# Shaping a minibinder against an HPt domain

A histidine stands out from a helix at one end of the binding site, with an aspartate, a tryptophan and a stretch of nonpolar surface nearby. This site belongs to our target, an HPt domain-containing protein from Alphaproteobacteria, and the binder is a helical miniprotein of 74 residues. All structures and binding effects described here are computed, not measured.

Target sequence: MTAACLIDLDHLDLYVAGDDALRDEILGIFETQAEMWAGLLDPSAEDAAWRDAAHALKGAARGVGAWQLGELCARAETLVGLARRREERAQLLEELRRTGRETIAEIRRLRDAA

Starting binder: MTIEELILRIIKEAPPEERGLFFFLLMARRGPADSPERIRLLGRTTERLERARTEEEIERIIEEAKAEFDRLAQ

Predicted starting complex, target first:
């Protein structure tokens, strides 16, 4: 998995338009809160709770340009109404957490290099 | 203009499907979303913002979310 696949800073630039302070604020919030937000995904939750959490994370990931994380969140959002939803949710959550940690590590690297 | 005012303006002008990030940023400055109730609020509010048709409706949705976010205990 290449670093360019983890986060697309050109997408974020569409919103911040060269405002470095706003960019740093967005990346900082994502870095400090995304893993905590993912920690609230509960495979045993009712469908509505699971879907709402996944939807919120999808929006955050896509907005910051974290496309792979966003795709995983979109897949998580669909895991409702299933006979084996708990198992499928747990498997996806494991992948989501791993990709999230990789994405956060890349964000830290980019902020330190700046 | 404050960062919060800038974020609110961006929410009003953003494509509906990307309003969620900027709403998240606005709420992250208010406090941590570290409970299931707060996360559910963020998800529901994001959906409402995606369907909002006017700036007045966006403002109302956000003010309701702020009030509810503060009310929800950690």

Each round makes substitutions in the running best, which at first is the starting binder.

## Helix 3 beside the target's Trp37 and Asp52

Round 1. What does G43L do in the binder's helix 3?

Result: Predicted binding is greatly improved, and G43L is carried forward. Glycine only grazes the target's Asp52, His55 and Ala56, whereas leucine rests against its Trp37. A nonpolar side chain probably fills empty space beside the indole ring, although the pose also shifts and rearranges the contacts of binder helix 2.

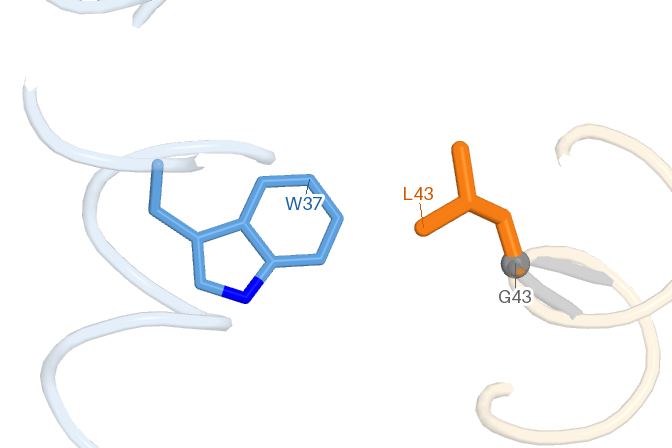
G43L near the target's Trp37, with the old binder laid onto the new pose, the old side chain gray, the new one orange and the target residue blue. These views use one predicted model apiece and draw its polar contacts as dashes; the text goes by what most predictions agree on, which may be fewer bonds.

Round 2. How does E47Y fare, one turn along?

Result: The design is predicted to bind far better and becomes the running best. Glutamate places a negative charge near the target's Asp52. Tyrosine removes that likely repulsion, hydrogen-bonds to Asp52 and lies against both it and the target's His55.

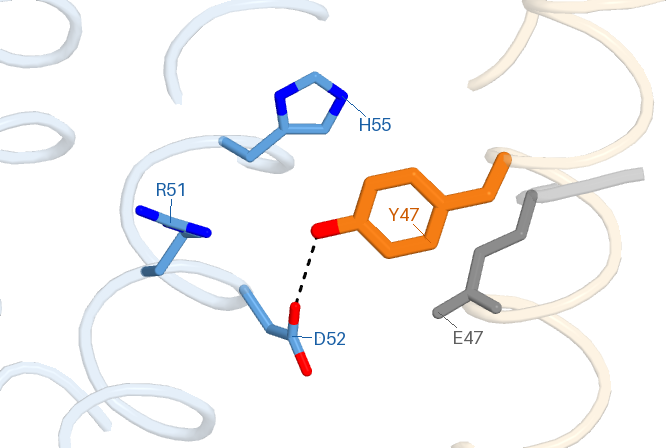
E47Y with the target's Arg51, Asp52 and His55.

## Across the binder's three helices

Round 3. What follows from F22M+A28M in helix 2?

Result: Predicted binding is sharply reduced, so the pair is dropped. The binder's Phe22 touches the target's Tyr15 and Ile26, but methionine keeps only Ile26. Binder Met28 meets the target's Ile29 more fully than alanine does. Losing the aromatic contact may matter, though neither substitution is tested alone.

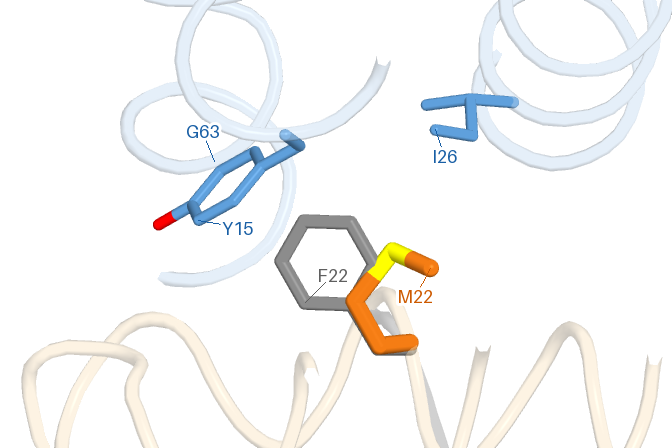
F22M with the target's Tyr15, Ile26 and Gly63.

Round 4. What is the effect of Y47L in helix 3?

Result: This variant is predicted to bind worse, and tyrosine stays. Leucine still touches the target's Asp52, but cannot hydrogen-bond to it and loses the contact with His55. Nonpolar bulk seems to do only part of tyrosine's job.

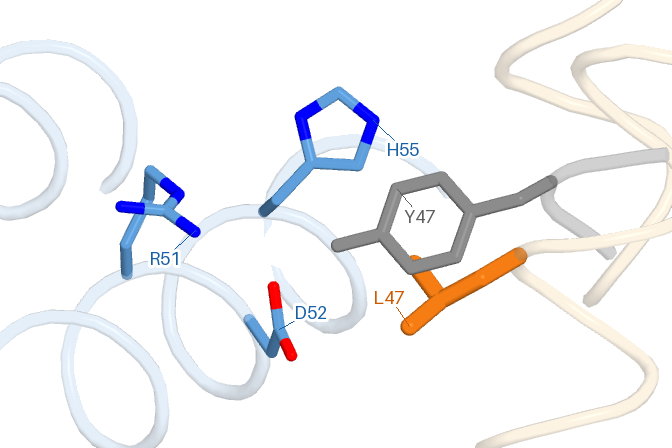
Y47L with the target's Arg51, Asp52 and His55.

Round 5. How about L6S+F24L, in helices 1 and 2?

Result: The pair is predicted to be strongly deleterious and is set aside. Binder Ser6 keeps leucine's contact with the target's Leu22, while binder Leu24 retains the target's Trp37 but loses Gln33. Other contacts come and go, so the cost cannot be assigned to either substitution.

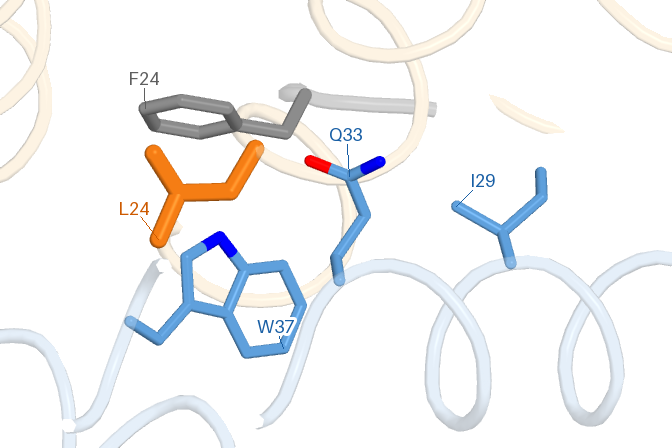
F24L with the target's Ile29, Gln33 and Trp37.

Round 6. What happens with I10L+E17T, in the same two helices?

Result: Predicted binding is much reduced, and neither is kept. Binder position 10 touches the target's Tyr15 either way. At position 17, threonine gives up glutamate's salt bridge to the target's Arg62 and only skims that residue and Gly59. The bridge is the most visible loss, but a paired substitution cannot establish it as the cause.

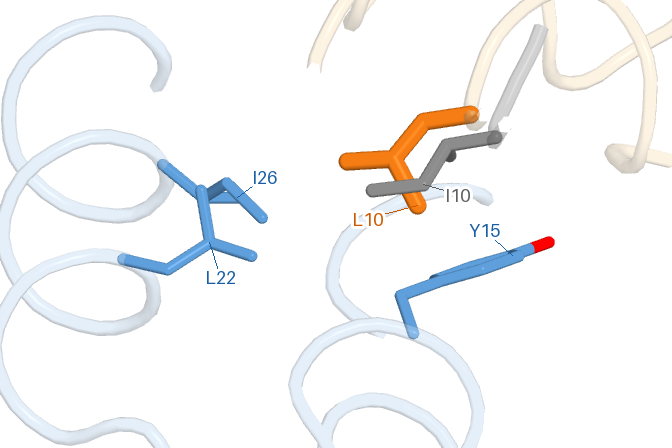
I10L with the target's Tyr15, Leu22 and Ile26.

## The target face bearing Trp37 and His55

Round 7. Where does L43S leave the design?

Result: It is predicted to bind far worse, so leucine remains. Leucine sits against the target's Trp37 and Asp52, which the small, polar serine hardly reaches. Like glycine, serine probably leaves this space underfilled.

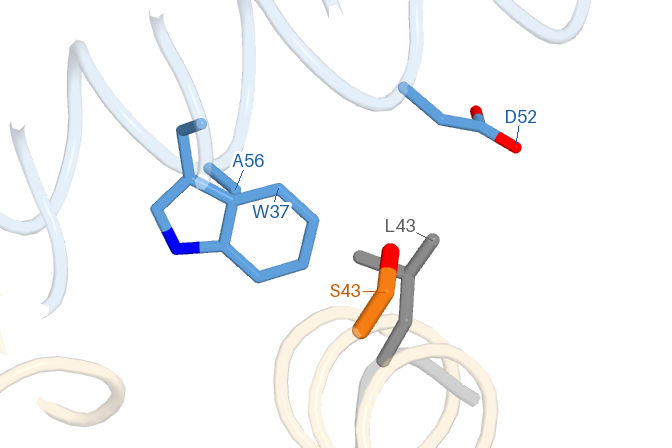
L43S with the target's Trp37, Asp52 and Ala56.

Round 8. What does E50L do, farther along helix 3?

Result: Predicted binding is greatly reduced, and glutamate is retained. The binder's Glu50 leans on the target's His55 and hydrogen-bonds to it, while leucine makes only a glancing contact. Binder Thr46 gains a hydrogen bond to that histidine, apparently without making up the loss.

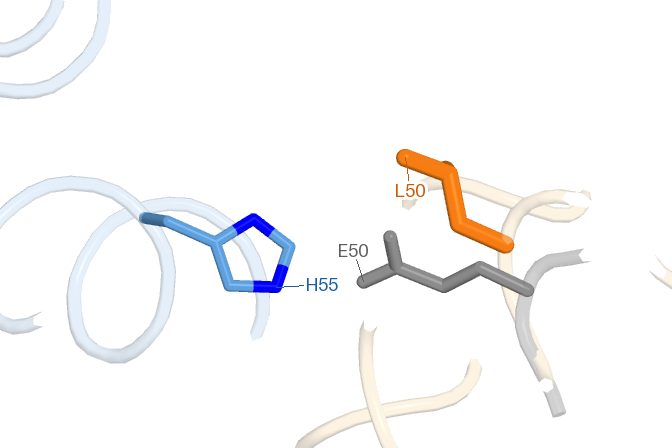
E50L with the target's His55.

Round 9. How does Y47Q compare with the running best?

Result: It is predicted to be strongly deleterious and is discarded. Glutamine can form hydrogen bonds, yet here it scarcely meets the target's Asp52, losing both tyrosine's bond and its contact with His55. Polarity alone appears insufficient.

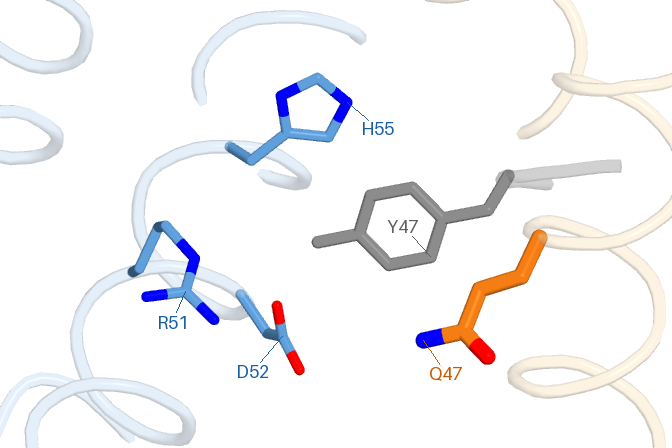
Y47Q with the target's Arg51, Asp52 and His55.

Round 10. And what of Y47T?

Result: Predicted binding is sharply reduced, leaving tyrosine in place. Threonine makes no lasting contact with the target, probably because it is too short to span the distance to Asp52 and His55.

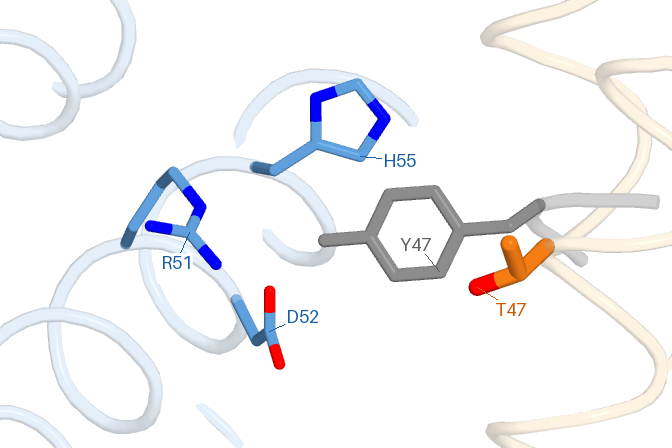
Y47T with the target's Arg51, Asp52 and His55.

## The nonpolar center and its neighbors

Round 11. What comes of F22W in helix 2?

Result: The variant is predicted to bind far worse and is not kept. Tryptophan preserves phenylalanine's contacts with the target's Tyr15 and Ile26 and adds Leu12. The contacts do not explain this outcome.

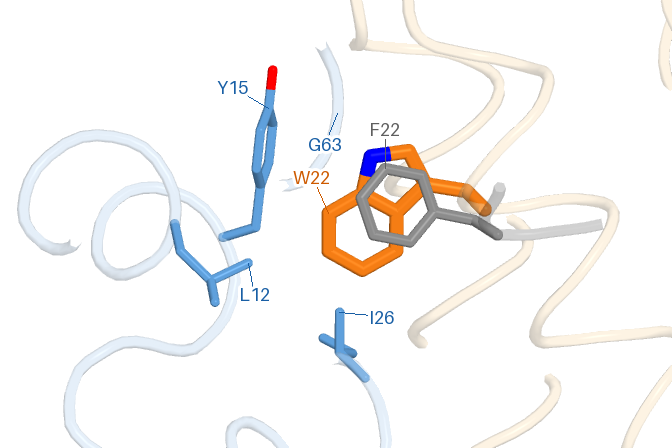
F22W with the target's Leu12, Tyr15, Ile26 and Gly63.

Round 12. How does L43Y fare in helix 3?

Result: Predicted binding is reduced, so leucine stays. Tyrosine touches the target's Trp37 and Asp52, as leucine does, and also Ala53 and Ala56. It costs less than serine, suggesting that filling this space matters but that leucine's shape or nonpolar tip suits it better.

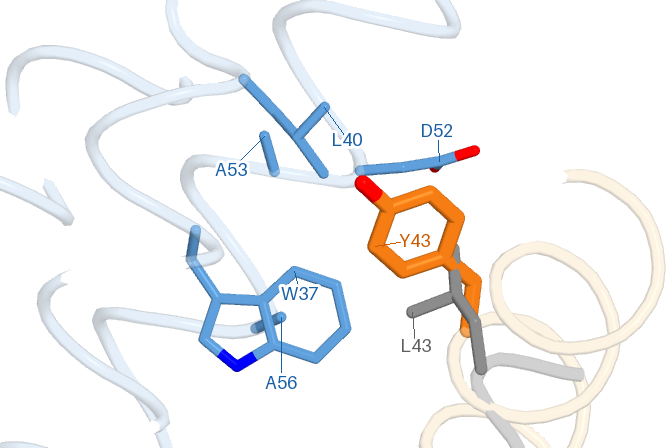
L43Y with the target's Trp37, Leu40, Asp52, Ala53 and Ala56.

Round 13. What happens with L21R in helix 2?

Result: The substitution is predicted to be strongly deleterious and is dropped. The binder's Leu21 nestles among the target's Ile29, Phe30, Ala60 and Gly63. With arginine, the binder cannot be placed reliably, so its contacts are unknown. Burying a long, charged side chain in this nonpolar patch would plausibly be costly.

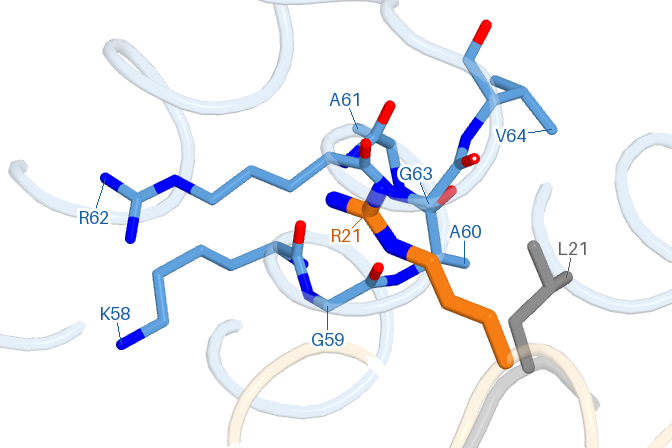
L21R laid onto the earlier design's pose, with the target's Lys58 through Val64.

Round 14. What does Y47H do in helix 3?

Result: Predicted binding is much reduced, and tyrosine is kept. Histidine only brushes the target's Asp52 and His55, and the hydrogen bond disappears. An aromatic ring without tyrosine's reach seems inadequate.

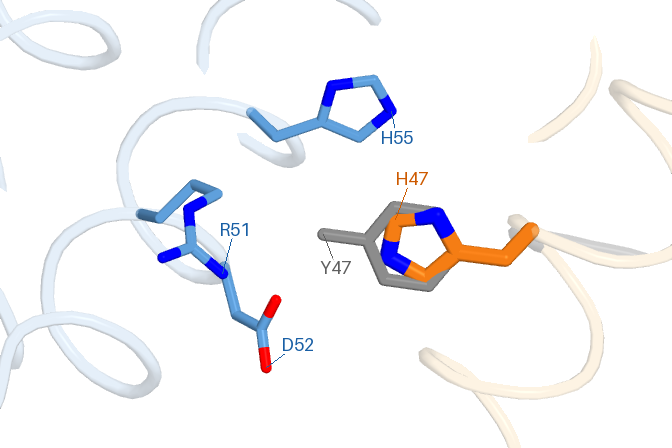
Y47H with the target's Arg51, Asp52 and His55.

## Binder helices 1 and 2

Round 15. What is the effect of L6K+F24A?

Result: Predicted binding is improved, and the pair joins the running best. Binder Lys6 keeps leucine's contact with the target's Leu22 and adds a salt bridge to Asp19. Binder Ala24 trades the target's Trp37 for Ile29 while keeping Gln33. The binder's Ile3 also gains the target's Leu22 and Glu25, and its Phe22 gains Gly63. Charge pairing and a closer fit could both contribute, but their effects are not separated.

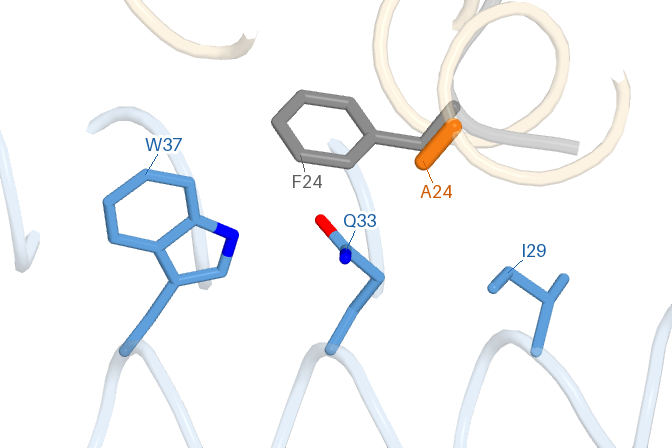
F24A with the target's Ile29, Gln33 and Trp37.

Round 16. How does I10A in helix 1 compare?

Result: Predicted binding is essentially unchanged, and the running best keeps isoleucine. Alanine still touches the target's Tyr15, so extra bulk seems dispensable. Elsewhere, binder Arg29 gains a salt bridge to the target's Glu25, while the new contacts of binder Ile3 and Phe22 lapse.

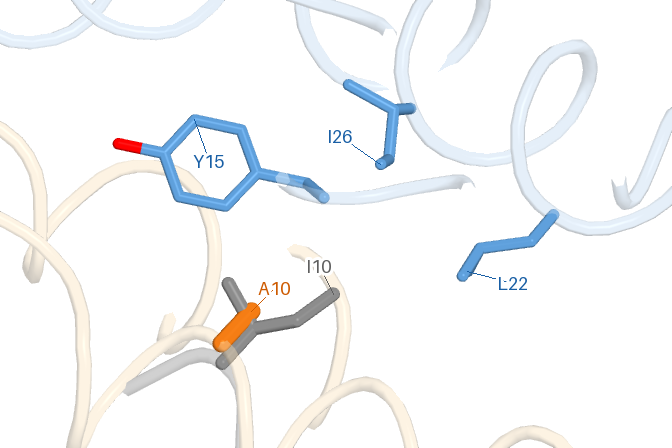
I10A with the target's Tyr15, Leu22 and Ile26.

Round 17. What follows from E17A in helix 2?

Result: It is predicted to be about neutral and is not adopted. Alanine loses the salt bridge to the target's Arg62 and only grazes Gly59. The bridge thus seems to add little in this design, which cautions against blaming its loss alone for round 6.

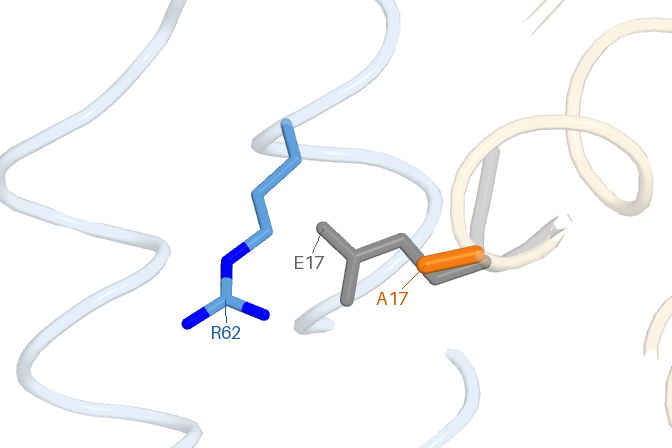
E17A with the target's Arg62.

## The whole interface

The best design overall carries L6K+F24A+G43L+E47Y. It is predicted to bind far better than the start, and its interface is modelled with confidence.

Final binder: MTIEEKILRIIKEAPPEERGLFFALLMARRGPADSPERIRLLLRTTYRLERARTEEEIERIIEEAKAEFDRLAQ

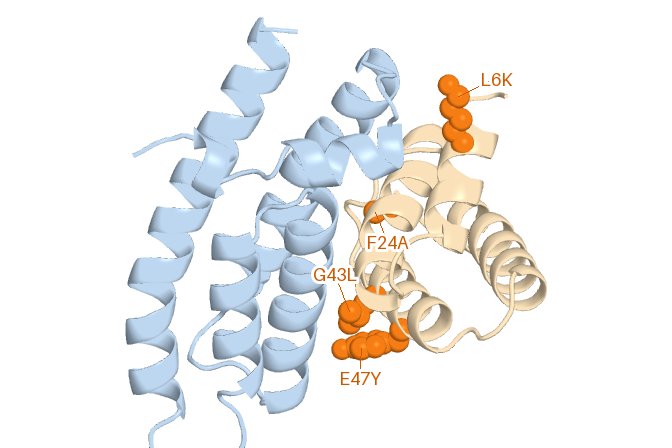
The final complex, with the target pale blue, the binder pale orange and the side chains that differ from the start as orange spheres.

On binder helix 3, the predictions favor leucine at 43 against the target's Trp37, tyrosine at 47 reaching its Asp52 and His55, and glutamate at 50 hydrogen-bonding to that histidine. On helix 2, they favor leucine at 21 in the nonpolar patch around the target's Phe30, and phenylalanine at 22 against its Tyr15 and Ile26. Lysine at binder position 6, near the target's Asp19, and alanine at 24 are favored as a pair. Binder positions 10 and 17 each tolerate alanine, although I10L+E17T is disfavored.

The predictions argue against a charged side chain like arginine at binder position 21, tryptophan at 22, a tiny residue or a bulky tyrosine at 43, an acidic or shorter side chain at 47, and a nonpolar replacement like leucine at 50. They favor matching each side chain's size and chemistry to its patch of the target over simply touching more residues.